## Starting design

The target is a bacterial metallopeptidase family protein, and the binder is a 66-residue minibinder.

Target sequence: MVPSYETMGDWLEEIAQQFPDAFFEELDGGIQLEEQALPDPEFPPGEMYIMGEYCNDMLGRYIVLYYGSFAALLADEDEETWKNEIFATVAHEFTHHMEDFAGLHALDDKDAEFLRQAREE

Starting binder sequence: RHRSFMGKGGYRNSVAEMKRIVRKMLKLFSKEDVIQFLELYIEVVVEDPDDKKELEEFLEEIKEAQ

The two are predicted to dock like this:
């Protein structure tokens, strides 16, 4: 059974508490959950989704997860798989936040390289 | 903008990339906070037993460092 947006929100709140408080420094908008899916337009429908984002813009620094992307890819998966993927997504976005502080953008280059390779397959 | 992507293959950082990130984290955060994060990451995210072992050895090195 596909968990609801509200259920995923509850899980995200619990999972966020597992990260050290210091990781949230200068993360003004915290971790947000959007209801819509965000498919990658460079891939055929249903194949590649954006699960989360680290944003640094006029609204400040924040992480966003996309419930619809999780529901599209994990519809047949159990609760443990959903929670593991939520944690992995949040953890990955925090690495972008940390690299932003360090003045390095090495993970951005890796994300772009991953997408280039996925498109070639 | 920095995005996490998932297709049917998924996306995960390599062991080498995780070690690089953790070394940067040790410069920014307390050793205790970084250990807490890495322990959970290994338990929850890392699937390959060889990768788990390598990261667990790295974790022990961090714990023993002065």
């Amino acid at each position: 059974m596909v968990p609801s947006y509200e259920t995923m929100g509850d899980w995200l709140e619990e999972i966020a508490q597992q990260f050290p408080d210091a990781f949230f420094e200068e993360l003004d908008g915290g971790i947000q959950l959007e209801e819509q899916a965000l498919p990658d337009p460079e891939f055929p429908p249903g194949e590649m989704y954006i699960m989360g984002e680290y944003c640094n813009d006029m609204l400040g620094r924040y992480i966003v997860l996309y419930y619809g992307s999780f529901a599209a890819l994990l519809a047949d998966e159990d609760e443990e798989t959903w929670k593991n993927e939520i944690f992995a997504t949040v953890a990955h976005e925090f690495t972008h936040h940390m690299e932003d502080f360090a003045g390095l953008h090495a993970l951005d280059d890796k994300d772009a390289e991953f997408l280039r390779q996925a498109r070639e397959e | 903008r920095h995005r996490s992507f998932m297709g049917k293959g998924g996306y995960r950082n390599s062991v080498a990339e995780m070690k690089r990130i953790v070394r940067k984290m040790l410069k920014l955060f307390s050793k205790e906070d970084v250990i807490q994060f890495l322990e959970l990451y290994i338990e929850v995210v890392v699937e390959d037993p060889d990768d788990k072992k390598e990261l667990e050895e790295f974790l022990e090195e961090i714990k023993e460092a002065q």

The binder's N-terminal strand pairs with the target backbone at Y49, G52 and Y54, while binder R1 and R3 form salt bridges with target E53. A loop leads into helix 1, which lies against target T95, M98 and E99. Helix 2 covers a largely nonpolar surface that includes target F19, P20, F23 and F87. Every structure and every change in binding here is computed, not measured. Each round makes substitutions in the baseline, the best binder so far.

## Round 1: F5Y/L40R

Under F5Y/L40R, predicted binding to the target is better. On the strand, Y5 keeps the contact with target I50 and trades target L115 for D40. In helix 2, R40 rests against target F87 as leucine did, but turns simple packing with target Q18 into a hydrogen bond. Both add polar groups near polar partners, though neither can be credited alone. The pair enters the baseline.

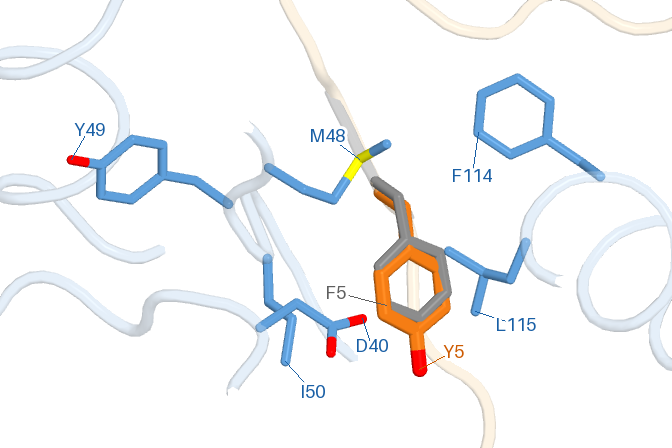
F5Y, with the old side chain in gray, the new one in orange, and target residues including D40, I50 and L115 in blue. Dashes in these pictures mark polar contacts in a single prediction; some don't hold up in repeat predictions, and the text doesn't count them.

## Round 2: H2T/Y5P

With H2T/Y5P, the binder is predicted to grip the target about the same. T2 preserves the backbone hydrogen bond to target Y54 but no longer packs against it. P5 only grazes target D40 and I50, and binder S4 loses its packing with target H92. These losses carry no evident cost, perhaps because backbone pairing still holds the strand. The baseline stays.

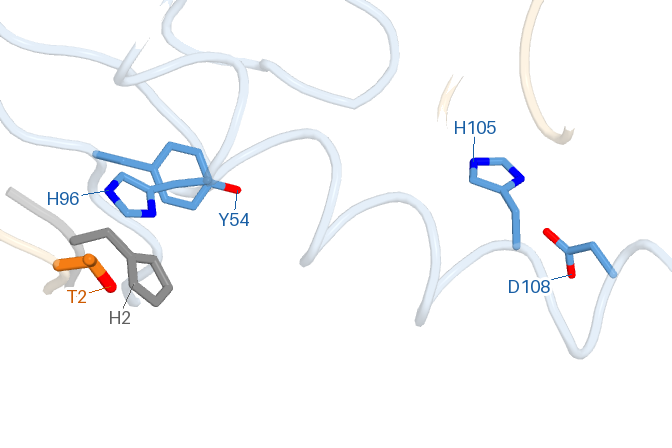
H2T beside target Y54 and H96.

## Round 3: E17K/F37Y

Mut E17K/F37Y | predicted affinity flag: sharply DOWN. Position 17 in helix 1 has no lasting target contact either way, and Y37 in helix 2 meets the same target F19, F23 and A91 as before. Binder R20 loses its salt bridge to target E99, while binder R1 gains a hydrogen bond to target Y62. A hydroxyl in a nonpolar pocket could be costly, as could a charge reversal near R20. Neither substitution is kept.

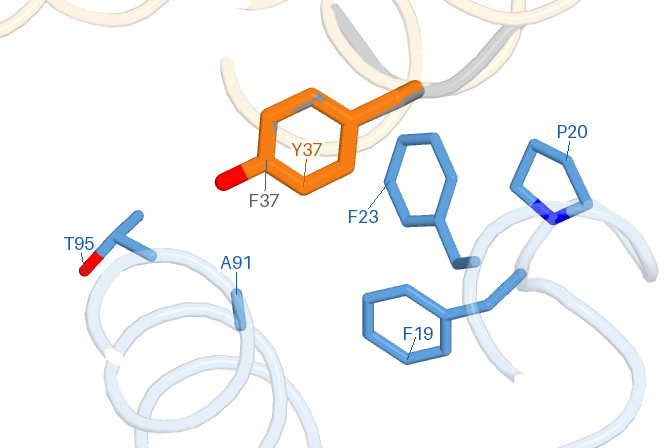
F37Y among target F19, F23 and A91.

## Round 4: E17M/D33E

Under E17M/D33E, predicted binding is far worse. In the baseline, E17 has no steady partner on the target, and D33 in helix 2 sits against target P20. The variant cannot be placed reliably on the target, so there are no new contacts to explain the drop. It is set aside.

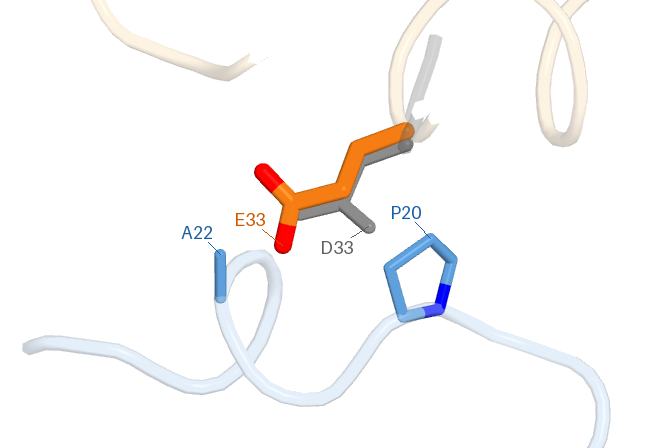
D33E near target P20 and A22.

## Round 5: K24L

With K24L, the binder is expected to grip the target better. This helix 1 position gives up a salt bridge with target E99 and packs against target M98 and A102 instead. Binder R1 also loses its salt bridge to target D57. Covering a nonpolar patch with leucine appears to be worth more than those charge pairs, which water can weaken at a protein surface. L24 joins the baseline.

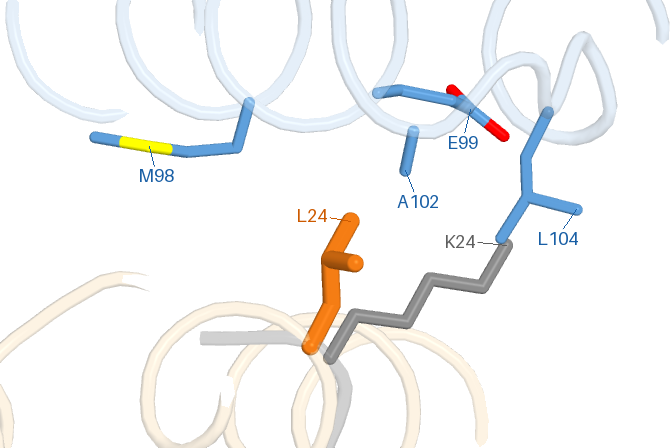
K24L with target M98, E99 and A102.

## Round 6: R40L

Mut R40L | predicted affinity flag: FLAT. Restoring leucine removes the hydrogen bond to target Q18 but leaves packing against both Q18 and F87 of the target. Elsewhere, binder N13 gains a hydrogen bond to target H92, and binder I21 reaches target E99. The arginine's hydrogen bond seems dispensable in this background. With no gain, the baseline retains R40.

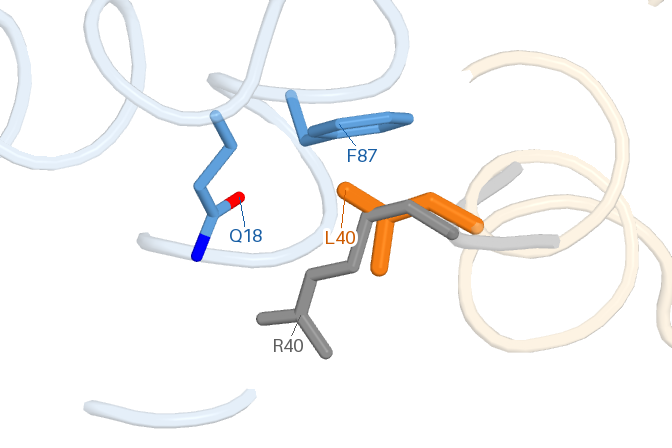
R40L next to target Q18 and F87.

## Round 7: D33F/V44L

Under D33F/V44L, computed binding is much worse. Both substitutions enlarge helix 2 side chains that already touch the target, D33 at target P20 and V44 at target N84 and F87. Crowding is plausible, but the variant yields no trustworthy pose in which to check, and either change could be responsible. Both are dropped.

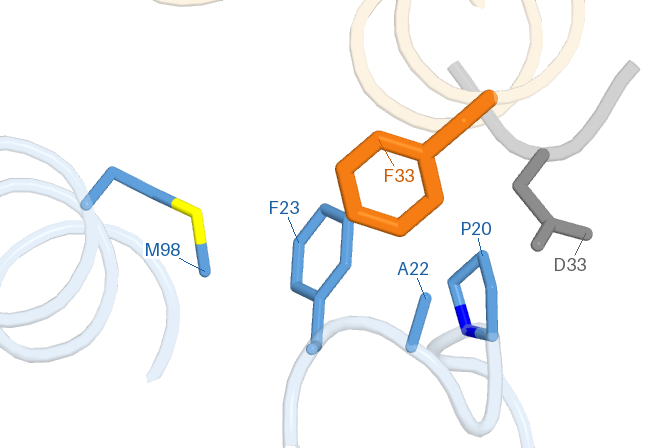
D33F near target P20, A22 and F23.

## Round 8: Y5L/D33P

With Y5L/D33P, the modelled grip is about the same. L5 takes over the tyrosine's contact with target I50, and P33 stays against target P20. Position 33 lies near the start of helix 2, where proline is generally easier to accommodate than mid-helix. Neither an aromatic ring at 5 nor a charge at 33 looks essential. The baseline is unchanged.

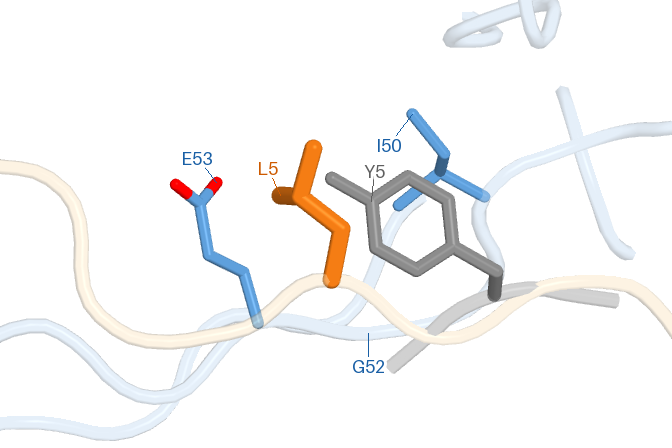
Y5L beside target I50, G52 and E53, with the old binder laid onto the new pose.

## Round 9: I21V

Mut I21V | predicted affinity flag: FLAT. Valine is one carbon smaller than isoleucine, yet it still reaches target T95 from helix 1. Either branched nonpolar side chain apparently serves this contact. I21 stays.

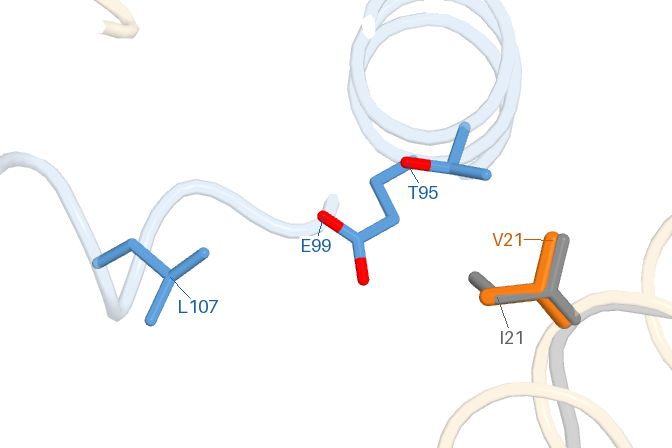
I21V with target T95, E99 and L107.

## Round 10: G7R/R12P

Under G7R/R12P, predicted binding is essentially unaffected. In the loop after the strand, R7 packs against target M48, which glycine only brushed, while P12 forfeits the salt bridge to target E85. Binder Y5 adds contacts with target D40 and M48, and binder N13 hydrogen-bonds to target H92. Gains and losses may cancel, and the pair is not carried forward.

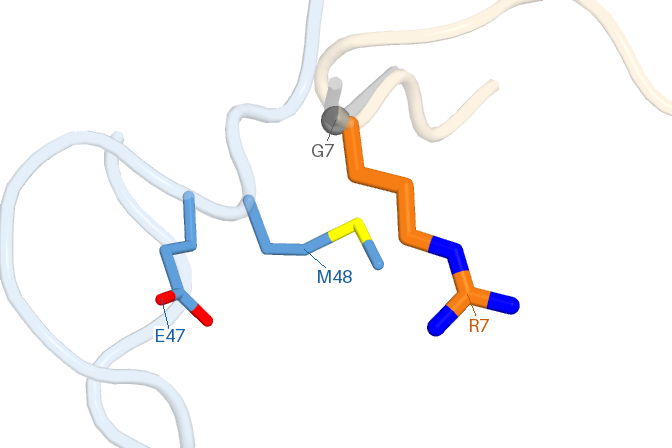
G7R beside target E47 and M48.

## Round 11: Y11F

With Y11F, the binder is predicted to hold the target about as well. This loop residue lies against target H92 with or without its hydroxyl, suggesting that the group contributes little. Binder I21 picks up a contact with target E99. The baseline keeps Y11.

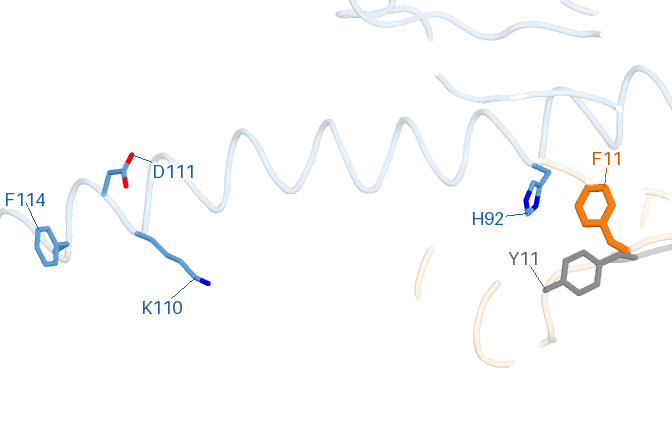
Y11F near target H92 and F114.

## Round 12: R3Q/L24D

Mut R3Q/L24D | predicted affinity flag: DOWN. On the strand, Q3 replaces the salt bridge to target E53 with a hydrogen bond and loses touch with target I50. D24 leaves target M98 and A102 without finding another partner. A short, charged side chain is a poor match for that nonpolar patch, though the cost cannot be divided between the two sites. Neither change is kept.

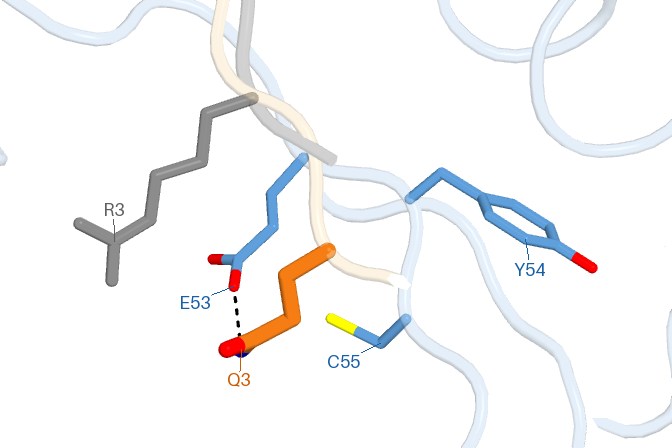
R3Q beside target E53, Y54 and C55, with the old binder laid onto the new pose.

## Round 13: I21P/L24K

Under I21P/L24K, modelled binding is far worse. P21 still touches target T95, but proline within helix 1 removes a backbone hydrogen bond and may distort it. K24 exchanges target M98 and A102 for target L104, undoing the favorable substitution of round 5. Binder Y11 also loses target H92, and new contacts from binder Y5, K8 and M18 evidently do not compensate. The baseline stands.

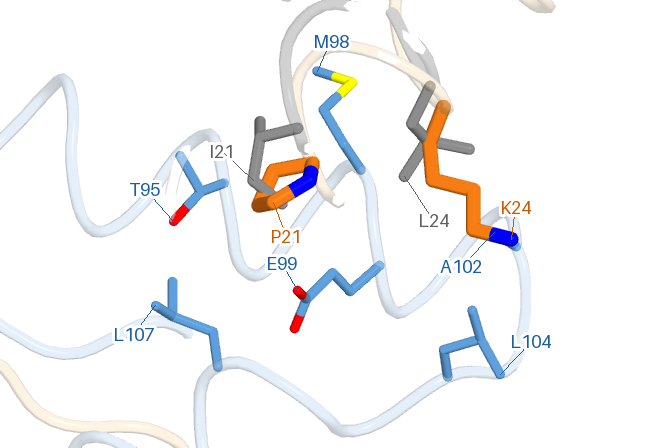
L24K and I21P with target T95, M98, A102 and L104.

## Round 14: L24W/R40A

With L24W/R40A, the predicted grip is much weaker. W24 retains target A102 but loses target M98, and A40 retains target F87 but cannot hydrogen-bond to target Q18. Binder L28 gains a contact with target H105. Tryptophan may be too bulky for its patch, or alanine too small to span both partners as arginine and leucine do. The pair is discarded.

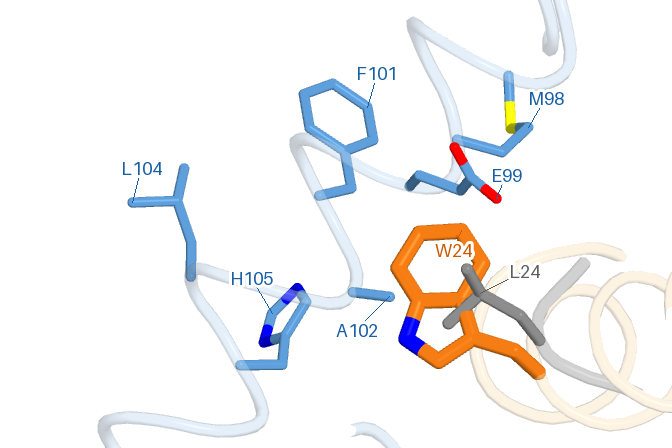
L24W among target M98, A102 and H105.

## Round 15: Y11D

Mut Y11D | predicted affinity flag: FLAT. Aspartate makes only glancing contact with target H92, where the ring used to pack, and binder I21 gains target E99. Together with round 11, this suggests that little depends on the side chain at position 11. Y11 remains.

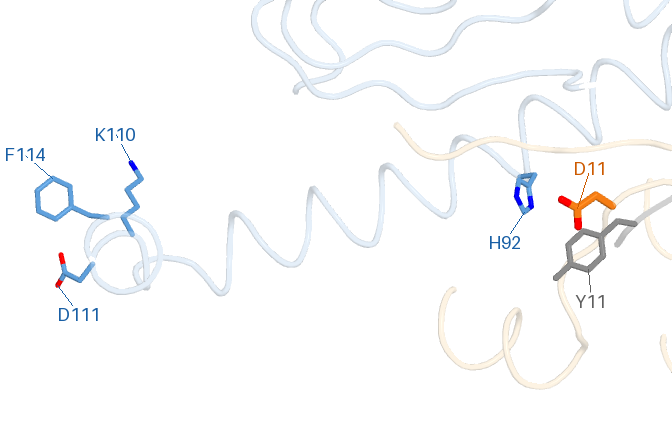
Y11D near target H92, K110 and F114.

## Round 16: Y5F/S14P

Under Y5F/S14P, predicted binding is far worse. F5 adds target D40 and M48 to its contact with target I50. In the loop, P14 meets target N84, whereas serine had no steady partner. The whole pose shifts: despite some new contacts, binder Y11, R20 and L24 lose target H92, E99 and A102, respectively. Proline may redirect the loop into helix 1, but its effect is not isolated. The baseline holds.

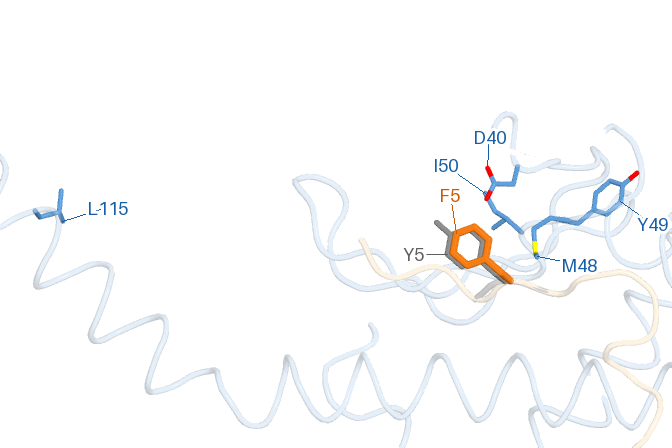
Y5F with target D40, M48 and I50.

## Round 17: N13E/R40L

With N13E/R40L, the expected grip is about the same. In the loop, E13 packs against and hydrogen-bonds to target H92, which asparagine only skimmed. L40 again swaps the hydrogen bond to target Q18 for packing. Since R40L alone is neutral, the closer contact at 13 seems to add little. Neither is adopted.

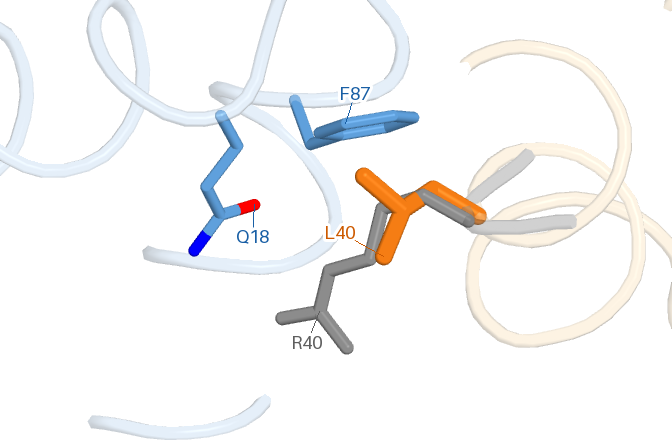
R40L beside target Q18 and F87.

## Round 18: R12K/N13Q

Mut R12K/N13Q | predicted affinity flag: FLAT. K12 keeps the positive charge but not the salt bridge to target E85. The longer Q13 rests against target H92 and hydrogen-bonds to target T95. This stretch of loop again appears able to trade polar contacts at little cost. The baseline is retained.

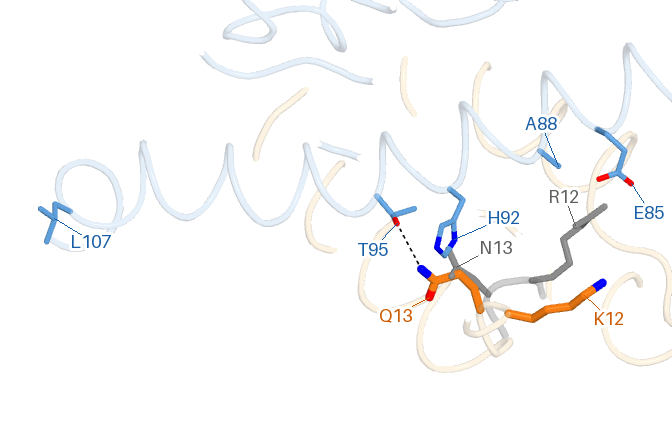
N13Q and R12K with target E85, H92 and T95.

## Round 19: Y5F/L55Y

Under Y5F/L55Y, predicted binding is better. F5 touches target D40 as well as I50, while position 55 in helix 3 has no lasting target contact before or after. Elsewhere, binder R1 regains its salt bridge to target D57, binder N13 hydrogen-bonds to target H92, and binder M18 meets target T95. Y55 might act through the binder's own fold, but the contacts do not establish which substitution matters. Both are carried forward.

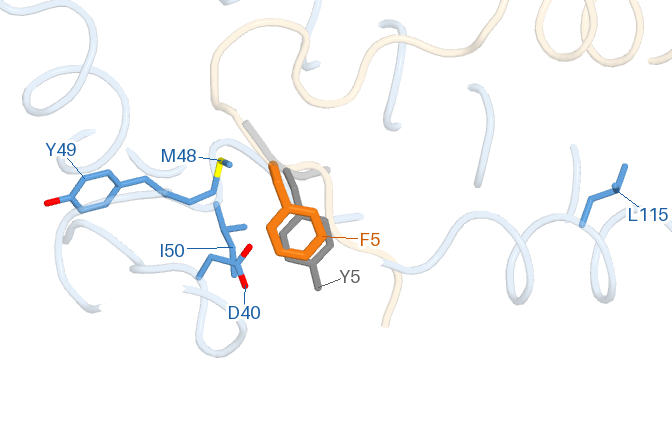
Y5F beside target D40, Y49 and I50.

## Final design

The best design is the round 19 variant, predicted to bind far better than the start. Position 5 has returned to phenylalanine, so the net change is K24L/L40R/L55Y.

Final binder sequence: RHRSFMGKGGYRNSVAEMKRIVRLMLKLFSKEDVIQFLERYIEVVVEDPDDKKEYEEFLEEIKEAQ

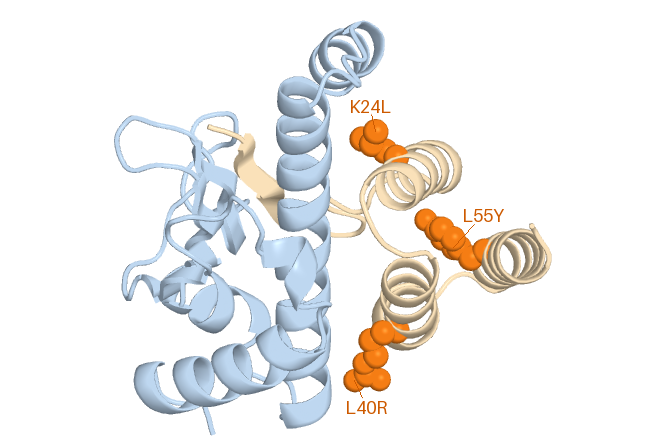
The final complex, with the target in pale blue, the binder in pale orange, and side chains that differ from the start as orange spheres.

## What the target wants

The predictions favor a binder that pairs a strand with the target backbone between Y49 and Y54 and lays two helices over the neighboring surface. On the strand, the best design sets R1 and R3 against the acidic target E53, with R1 also reaching target D57. Position 5 accepts several side chains near target I50, and loop positions 11 to 13 are similarly permissive.

In helix 1, the clearest preference is a medium-sized nonpolar side chain at 24, near target M98 and A102: leucine there is the only substitution that improves predicted binding on its own. Isoleucine or valine serves at 21, and R20 pairs with target E99. Binder M25, F29 and F37 cover the hydrophobic surface around target F23, while binder Y41, V44 and V45 gather around target F87. Position 40 does about equally well with arginine or leucine, both long enough to reach target Q18 and F87.

The predictions argue against a charged residue at 24. Other warnings come from paired substitutions and are less certain: proline at 14 or 21, glutamine at 3, tryptophan at 24, tyrosine at 37, alanine at 40, larger side chains at 33 or 44, and replacement of E17.